# Designing a minibinder against a bacterial DUF2442 protein

The target is a bacterial DUF2442 domain-containing protein, possibly just one domain of it.

Target sequence: MPDVTGVECLENHRLALTFEDGARRELDVTELVPFDGVFAPLRNQDYFRSVRVNSDIGTIVWPNGADFCPDVLYERSRPMGAAHAQTAGGAAARP

The binding site centres on the target's loop from Asn64 to Cys69. Around it lie nonpolar residues, including Val38, Phe39, Ile57 and Val72, and the acidic Asp3 and Asp56. The binder has 64 residues.

Starting binder: PLSIEEIFEKFKPSGQALIQWLDENIDSPLFERAAEYFLKKASKSSRKKLKRYLVEVAKRRANQ

Backbone model:
Amino acid sequence: MPDVTGVECLENHRLALTFEDGARRELDVTELVPFDGVFAPLRNQDYFRSVRVNSDIGTIVWPNGADFCPDVLYERSRPMGAAHAQTAGGAAARP
Amino acid sequence: PLSIEEIFEKFKPSGQALIQWLDENIDSPLFERAAEYFLKKASKSSRKKLKRYLVEVAKRRANQ
Repeated sequence: MPDVTGVECLENHRLALTFEDGARRELDVTELVPFDGVFAPLRNQDYFRSVRVNSDIGTIVWPNGADFCPDVLYERSRPMGAAHAQTAGGAAARP
Repeated sequence: PLSIEEIFEKFKPSGQALIQWLDENIDSPLFERAAEYFLKKASKSSRKKLKRYLVEVAKRRANQ
């Protein structure tokens, strides 16, 4: 399964992901897990937007360590439309 | 109470969620069996985090 190499926040709790094989996909994180436990901070939009790629583990991570397996991200996402094709960059994220 | 398999199924989308459960249950007699099960079943990214976490647990225990 290819690693995640880019992430960009869309509206609400949606993400645009770029995978190592060049695939560009989008998903709604609310469809992956309930926002409780390690994911509870994701209810806050500013916190949600702090997501980054951690290239060491090859996936997205929030500051408290919350992450998703790349295979789950790929299986649950949909191909991204042309309007959202731009990547935000690899591991870079802004405070 | 959930079985080890049920815990894994609940948290397996996230290596960090598996680690959080392990850390909350570090003194449980089930800890070693759960850790072994998670390492065997987890995705590549989760296994990498789990191994690192288990190294840290070993360091903690050695310092007690």

All structures and binding outcomes here come from computation, not experiment. Each mutant is built from, and compared with, the baseline: the best design up to that point.

## 1. Positions 14, 17, 43 and 49

Q: What does Ser14Thr + Ala17Pro + Ser43Ala + Lys49Arg do?

A: Computed binding drops sharply, and no reliable complex emerges. In the baseline, Ser14 and Lys49 both bond to target Asp67, Ser43 rests on target Cys69, and Ala17 grazes target Val38. Proline could distort the binder's second helix, but no single mutation can be blamed.

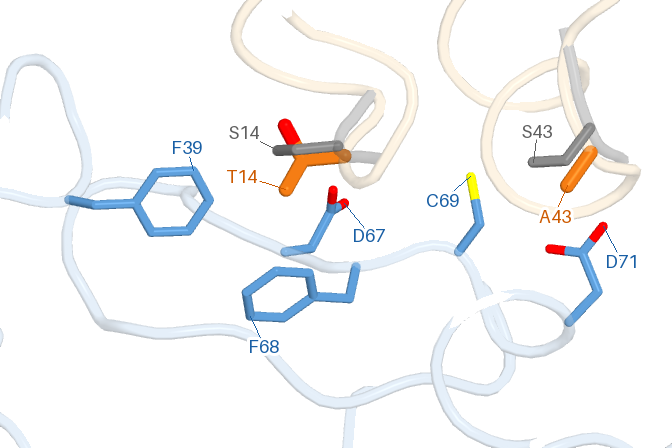
Ser14Thr and Ser43Ala near target Phe39, Asp67 and Cys69, with old side chains gray, new ones orange and target residues blue. These views use one predicted model apiece and draw its polar contacts as dashes; the text follows the consensus of the predictions, so the two can differ.

## 2. Position 45

Q: How does Ser45Gly fare?

A: It ranks worse. Ser45, in the binder's fourth helix, sits against target Pro70, while glycine only brushes Pro70 and Ile57. Removing the side chain probably costs packing and may loosen the helix.

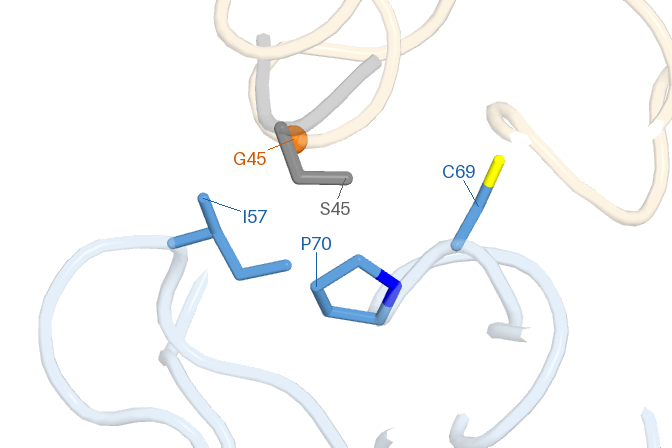
Ser45Gly beside target Ile57, Cys69 and Pro70.

## 3. Positions 14, 43, 45 and 48

Q: What about Ser14Asp + Ser43Met + Ser45Ala + Lys48Gln?

A: The calculation strongly disfavors it and finds no convincing placement. Aspartate at 14 would face the equally negative target Asp67, and glutamine cannot replace Lys48's salt bridge to target Asp56. Either could contribute, as could the other mutations.

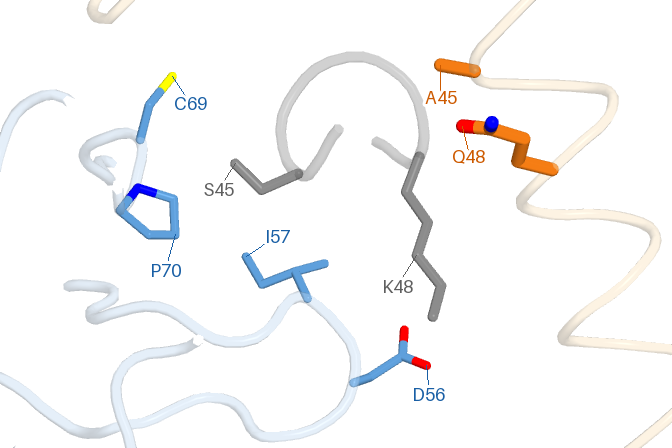
Lys48Gln and Ser45Ala near target Asp56, Ile57 and Pro70, with the mutant laid onto the baseline's pose.

## 4. Position 14

Q: What follows from Ser14Gly?

A: It is predicted to bind far worse, with no dependable pose. Ser14, in a binder loop, touches target Phe39 and hydrogen bonds to both the side chain and backbone of target Asp67. Glycine lacks the hydroxyl and adds flexibility, suggesting that this serine anchors the loop.

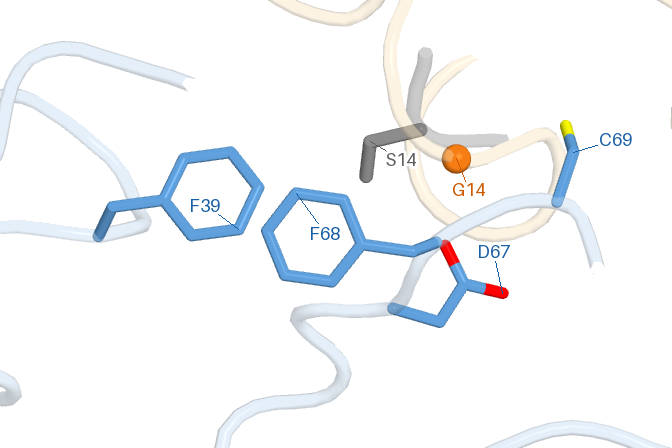
Ser14Gly beside target Phe39 and Asp67.

## 5. Position 13

Q: How does Pro13Tyr compare?

A: Computed binding goes up, and this mutant becomes the baseline. Tyrosine keeps the loop's backbone hydrogen bond to target Cys69 and extends proline's packing on target Val72 to Val33, Phe39 and Phe68. Covering that nonpolar patch plausibly explains the gain. Elsewhere, binder Lys44 gains a salt bridge to target Asp3, while Lys48 loses its bridge to target Asp56.

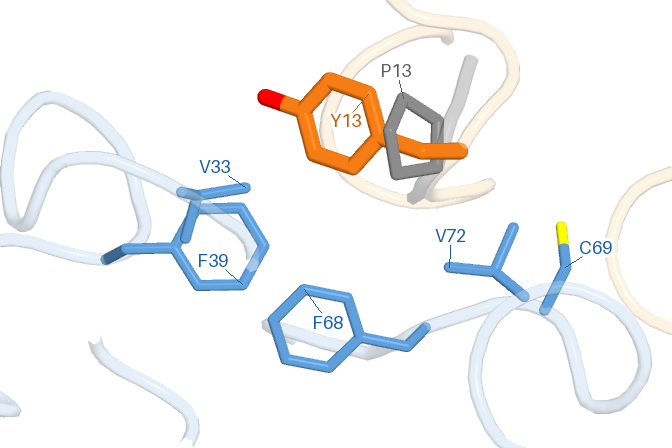
Pro13Tyr among target Val33, Phe39, Phe68 and Val72.

## 6. Position 48

Q: What is the effect of Lys48Asn?

A: The mutant ranks far worse. From the fourth helix, Lys48 hydrogen bonds to the backbone of target Asp56 and lies against target Ile57. Asparagine hardly reaches either, so length, and perhaps positive charge, seems to matter.

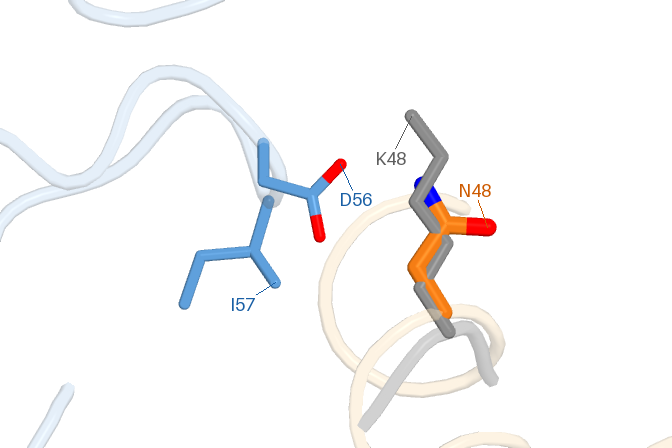
Lys48Asn beside target Asp56 and Ile57.

## 7. Position 43

Q: What happens with Ser43Tyr?

A: Computed binding falls steeply. This loop serine only grazes target Cys69, whereas tyrosine presses against Cys69, Asp71 and Val72. Binder Lys44 loses its bridge to target Asp3. The ring may crowd the interface, though the contacts alone do not explain so large a drop.

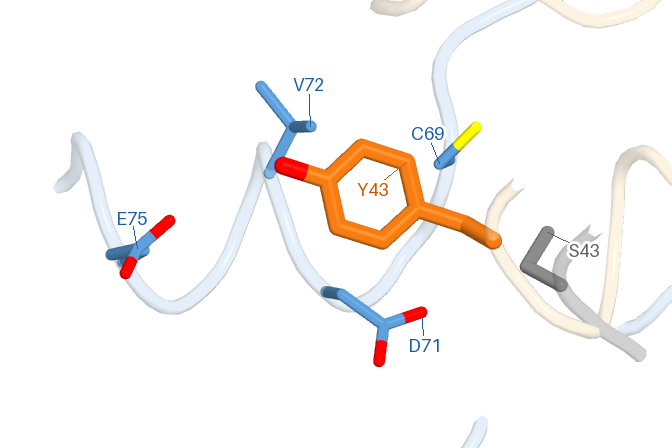
Ser43Tyr near target Cys69, Asp71 and Val72.

## 8. Position 45

Q: And Ser45Tyr?

A: It is disfavored by the calculation. Serine here touches target Ile57; tyrosine adds Thr59, Cys69 and Pro70, and hydrogen bonds to Asp67. Binder Lys10 gains a salt bridge to target Asp36, but Tyr13 trades target Val33 and Phe39 for Leu32, and the Lys44 bridge disappears. The bulk apparently shifts the binder, at a net cost.

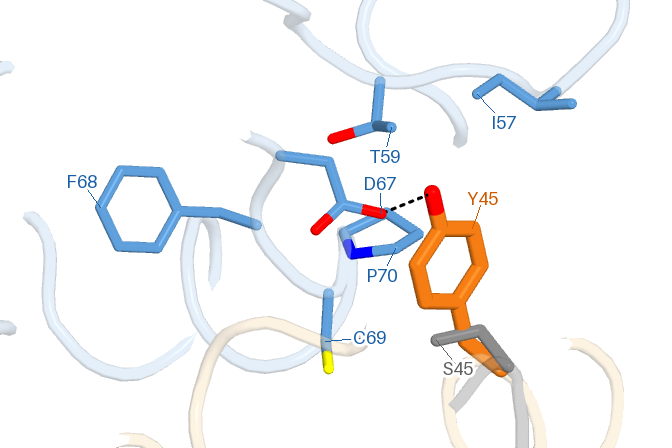
Ser45Tyr near target Ile57, Asp67 and Pro70, with the old binder laid onto the new pose.

## 9. Positions 15 and 16

Q: Where does Gly15Tyr + Gln16Thr land?

A: It ranks far below the baseline, without a credible complex. Both original residues, at the start of the second helix, hydrogen bond through their backbones to target Asp67, and Gln16 lies over target Gly65 and Ala66. A ring or a branched side chain could obstruct this close approach.

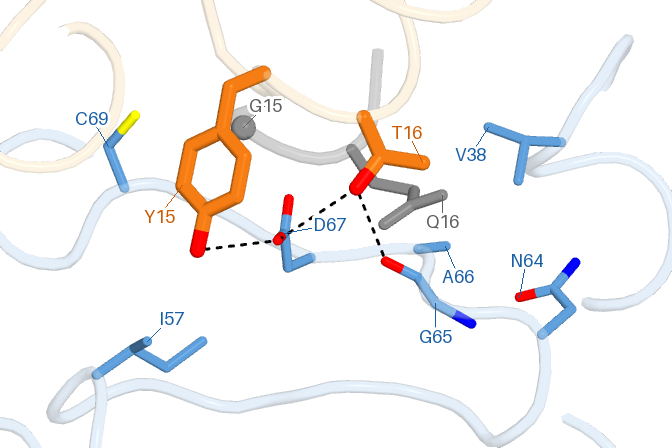
Gly15Tyr and Gln16Thr near target Gly65, Ala66 and Asp67.

## 10. Positions 13 and 16

Q: What does Tyr13Asp + Gln16Arg bring?

A: Predicted binding is much worse, and the pose is uncertain. Short, charged aspartate seems ill suited to the nonpolar patch Tyr13 covers, though replacing Gln16 against the target loop may also hurt.

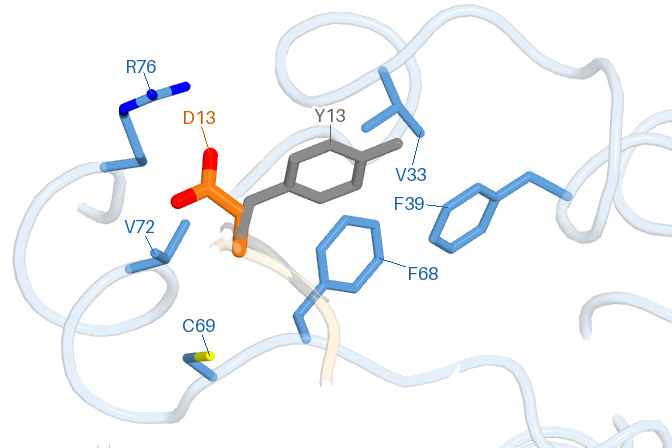
Tyr13Asp near target Val33, Phe39, Phe68 and Val72.

## 11. Position 14

Q: How does Ser14Gly do with Tyr13 present?

A: Computed binding goes down. A pose is found this time, but glycine merely skims target Asp67, Phe68 and Cys69, without serine's hydrogen bonds. Binder Tyr13 loses target Phe39, and Lys44 its bridge. Tyrosine may cushion the loss without replacing the anchor.

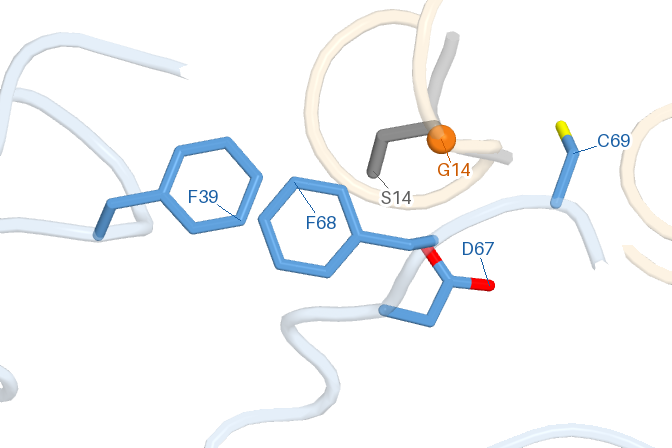
Ser14Gly near target Phe39, Asp67, Phe68 and Cys69.

## 12. Positions 13, 20, 45 and 49

Q: What comes of Tyr13Arg + Gln20Met + Ser45Asp + Lys49Tyr?

A: It ranks much worse and docks differently. Arg13 leaves the nonpolar patch to pair with target Asp3, while Met20 loses glutamine's hold on target Val38. Asp45 and Tyr49 bond to target Arg52, and Lys49's bridge to target Asp67 is gone. The new contacts apparently fail to compensate.

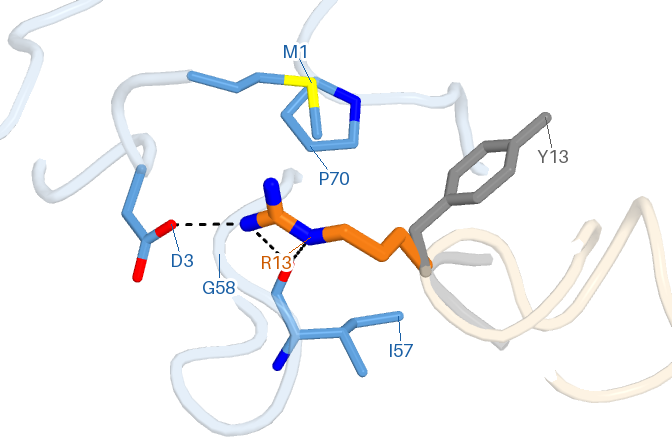
Tyr13Arg near target Met1, Asp3, Ile57 and Pro70, with the old binder laid onto the new pose.

## 13. Positions 13 and 32

Q: How is Tyr13Met + Glu32Asp judged?

A: The calculation favors it, so both mutations are carried forward. Methionine keeps target Val33, Phe68, Val72 and the backbone bond to Cys69, although the Phe39 contact and Lys44 bridge go. Binder position 32, in the third helix, makes no lasting target contact either way. A flexible chain may fit the patch better, but the contacts do not explain the gain or separate the mutations.

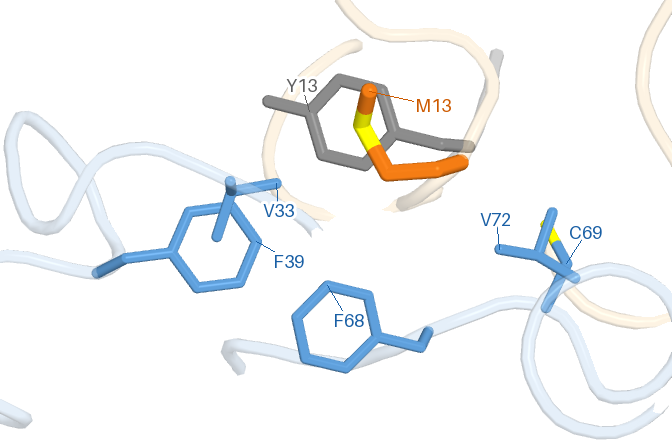
Tyr13Met among target Val33, Phe39, Phe68 and Val72.

## 14. Positions 17, 20, 48 and 49

Q: What about Ala17Pro + Gln20Arg + Lys48Met + Lys49Phe?

A: Computed binding plunges, leaving no trustworthy pose. The mutant puts proline in a helix, replaces Gln20 at target Val38, and removes the lysines bonded to target Asp56 and Asp67. Their individual costs are unknown.

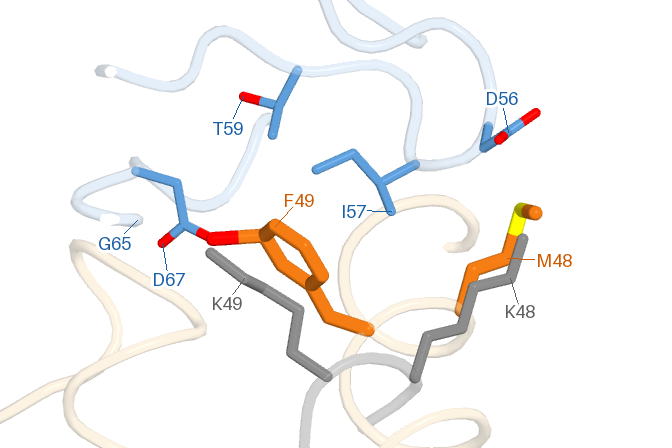
Lys48Met and Lys49Phe near target Asp56, Ile57 and Asp67.

## 15. Positions 11, 13, 44 and 49

Q: How does Phe11Tyr + Met13Lys + Lys44Arg + Lys49Met fare?

A: It is predicted to bind better, and all four mutations enter the baseline. Arg44 forms a salt bridge with target Asp3. Lys13 keeps the backbone bond to target Cys69 and packs against Leu32 and Val72, despite the like charge of nearby target Arg76. Met49 gives up lysine's polar bonds but still lies against target Ile57 and Asp67. Position 11 stays off the interface. The new bridge may help, but credit cannot be assigned.

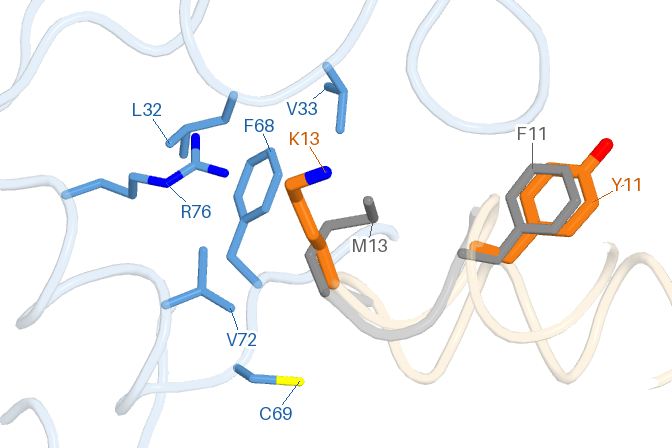
Met13Lys and Phe11Tyr, with target Leu32, Cys69, Val72 and Arg76.

## 16. Position 20

Q: What does Gln20Trp do?

A: The calculation strongly disfavors it. Both side chains rest on target Val38 from the second helix, so the contacts offer no explanation. Tryptophan may simply be too bulky.

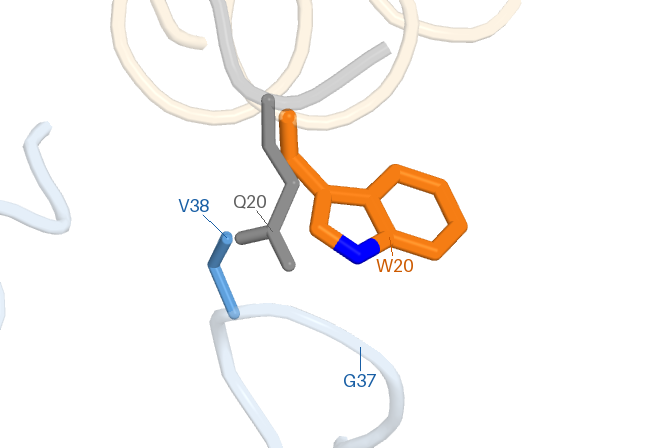
Gln20Trp beside target Gly37 and Val38.

## 17. Positions 13, 44, 46 and 52

Q: What results from Lys13Ala + Arg44Pro + Ser46Asp + Arg52Tyr?

A: It ranks far worse, with no reliable docking. Binder Arg44 and Arg52 can no longer pair with target Asp3 and Asp56, and position 13 loses its reach. Asp46 also brings negative charge toward an acidic surface. These effects may add up.

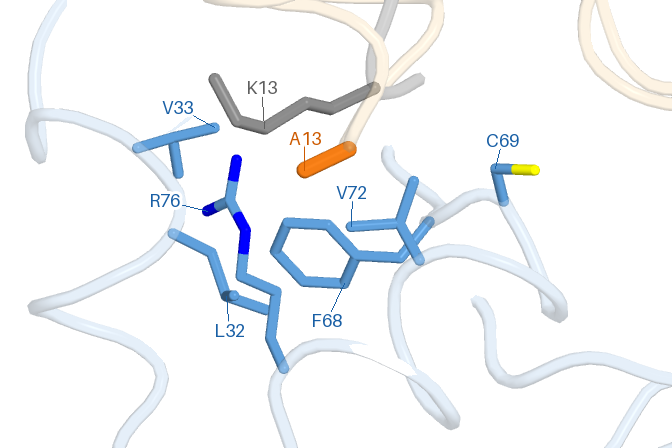
Lys13Ala near target Leu32, Cys69 and Val72.

## 18. Positions 13 and 14

Q: How does Lys13Asp + Ser14Pro compare?

A: Predicted binding is far weaker, and no clear pose emerges. Aspartate lacks lysine's long hydrocarbon stem, and proline cannot donate serine's hydrogen bonds to target Asp67. Either could undermine the loop.

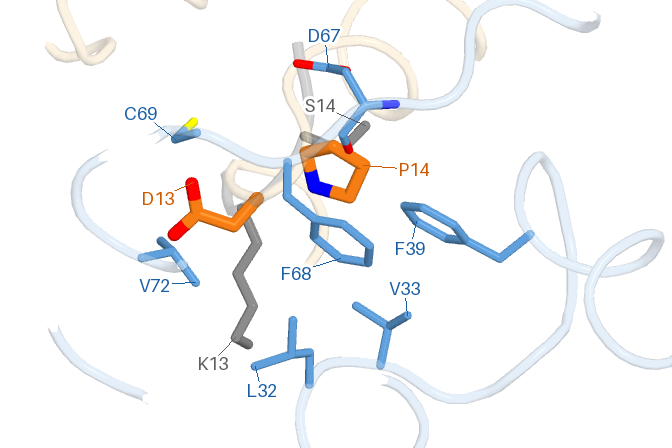
Lys13Asp and Ser14Pro near target Asp67, Cys69 and Val72, with the mutant laid onto the baseline's pose.

## The resulting design

Mutant 15 is the best overall, ranking far above the start with a confidently predicted interface. Relative to the start, it carries Phe11Tyr + Pro13Lys + Glu32Asp + Lys44Arg + Lys49Met.

Final binder: PLSIEEIFEKYKKSGQALIQWLDENIDSPLFDRAAEYFLKKASRSSRKMLKRYLVEVAKRRANQ

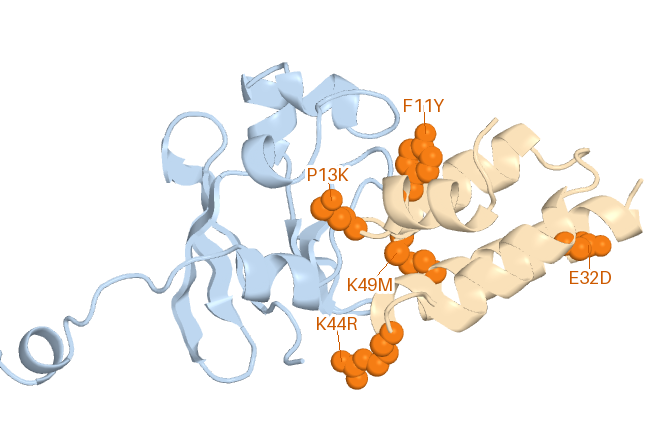
The final complex, with the target pale blue, the binder pale orange and side chains that differ from the start as orange spheres.

## What this target wants

The predictions favor a binder whose residues 13 to 16 hydrogen bond along target Asp67 and Cys69. Ser14 is the best-supported anchor, with Gly15 and Gln16 retained beside it. Position 13 suits a sizeable side chain that can pack near target Val72: tyrosine, methionine or lysine.

On the fourth helix, the favored design sets long, positive side chains at 44, 48 and 52 toward target Asp3 and Asp56, while 49 accepts methionine against target Ile57. Serine is preferred at 43 and 45, and glutamine at 20.

The calculations argue against large aromatics at 20, 43 and 45, glycine at 14 or 45, and asparagine at 48. New prolines and aspartates at the interface also fare badly, though they are tested only in combinations.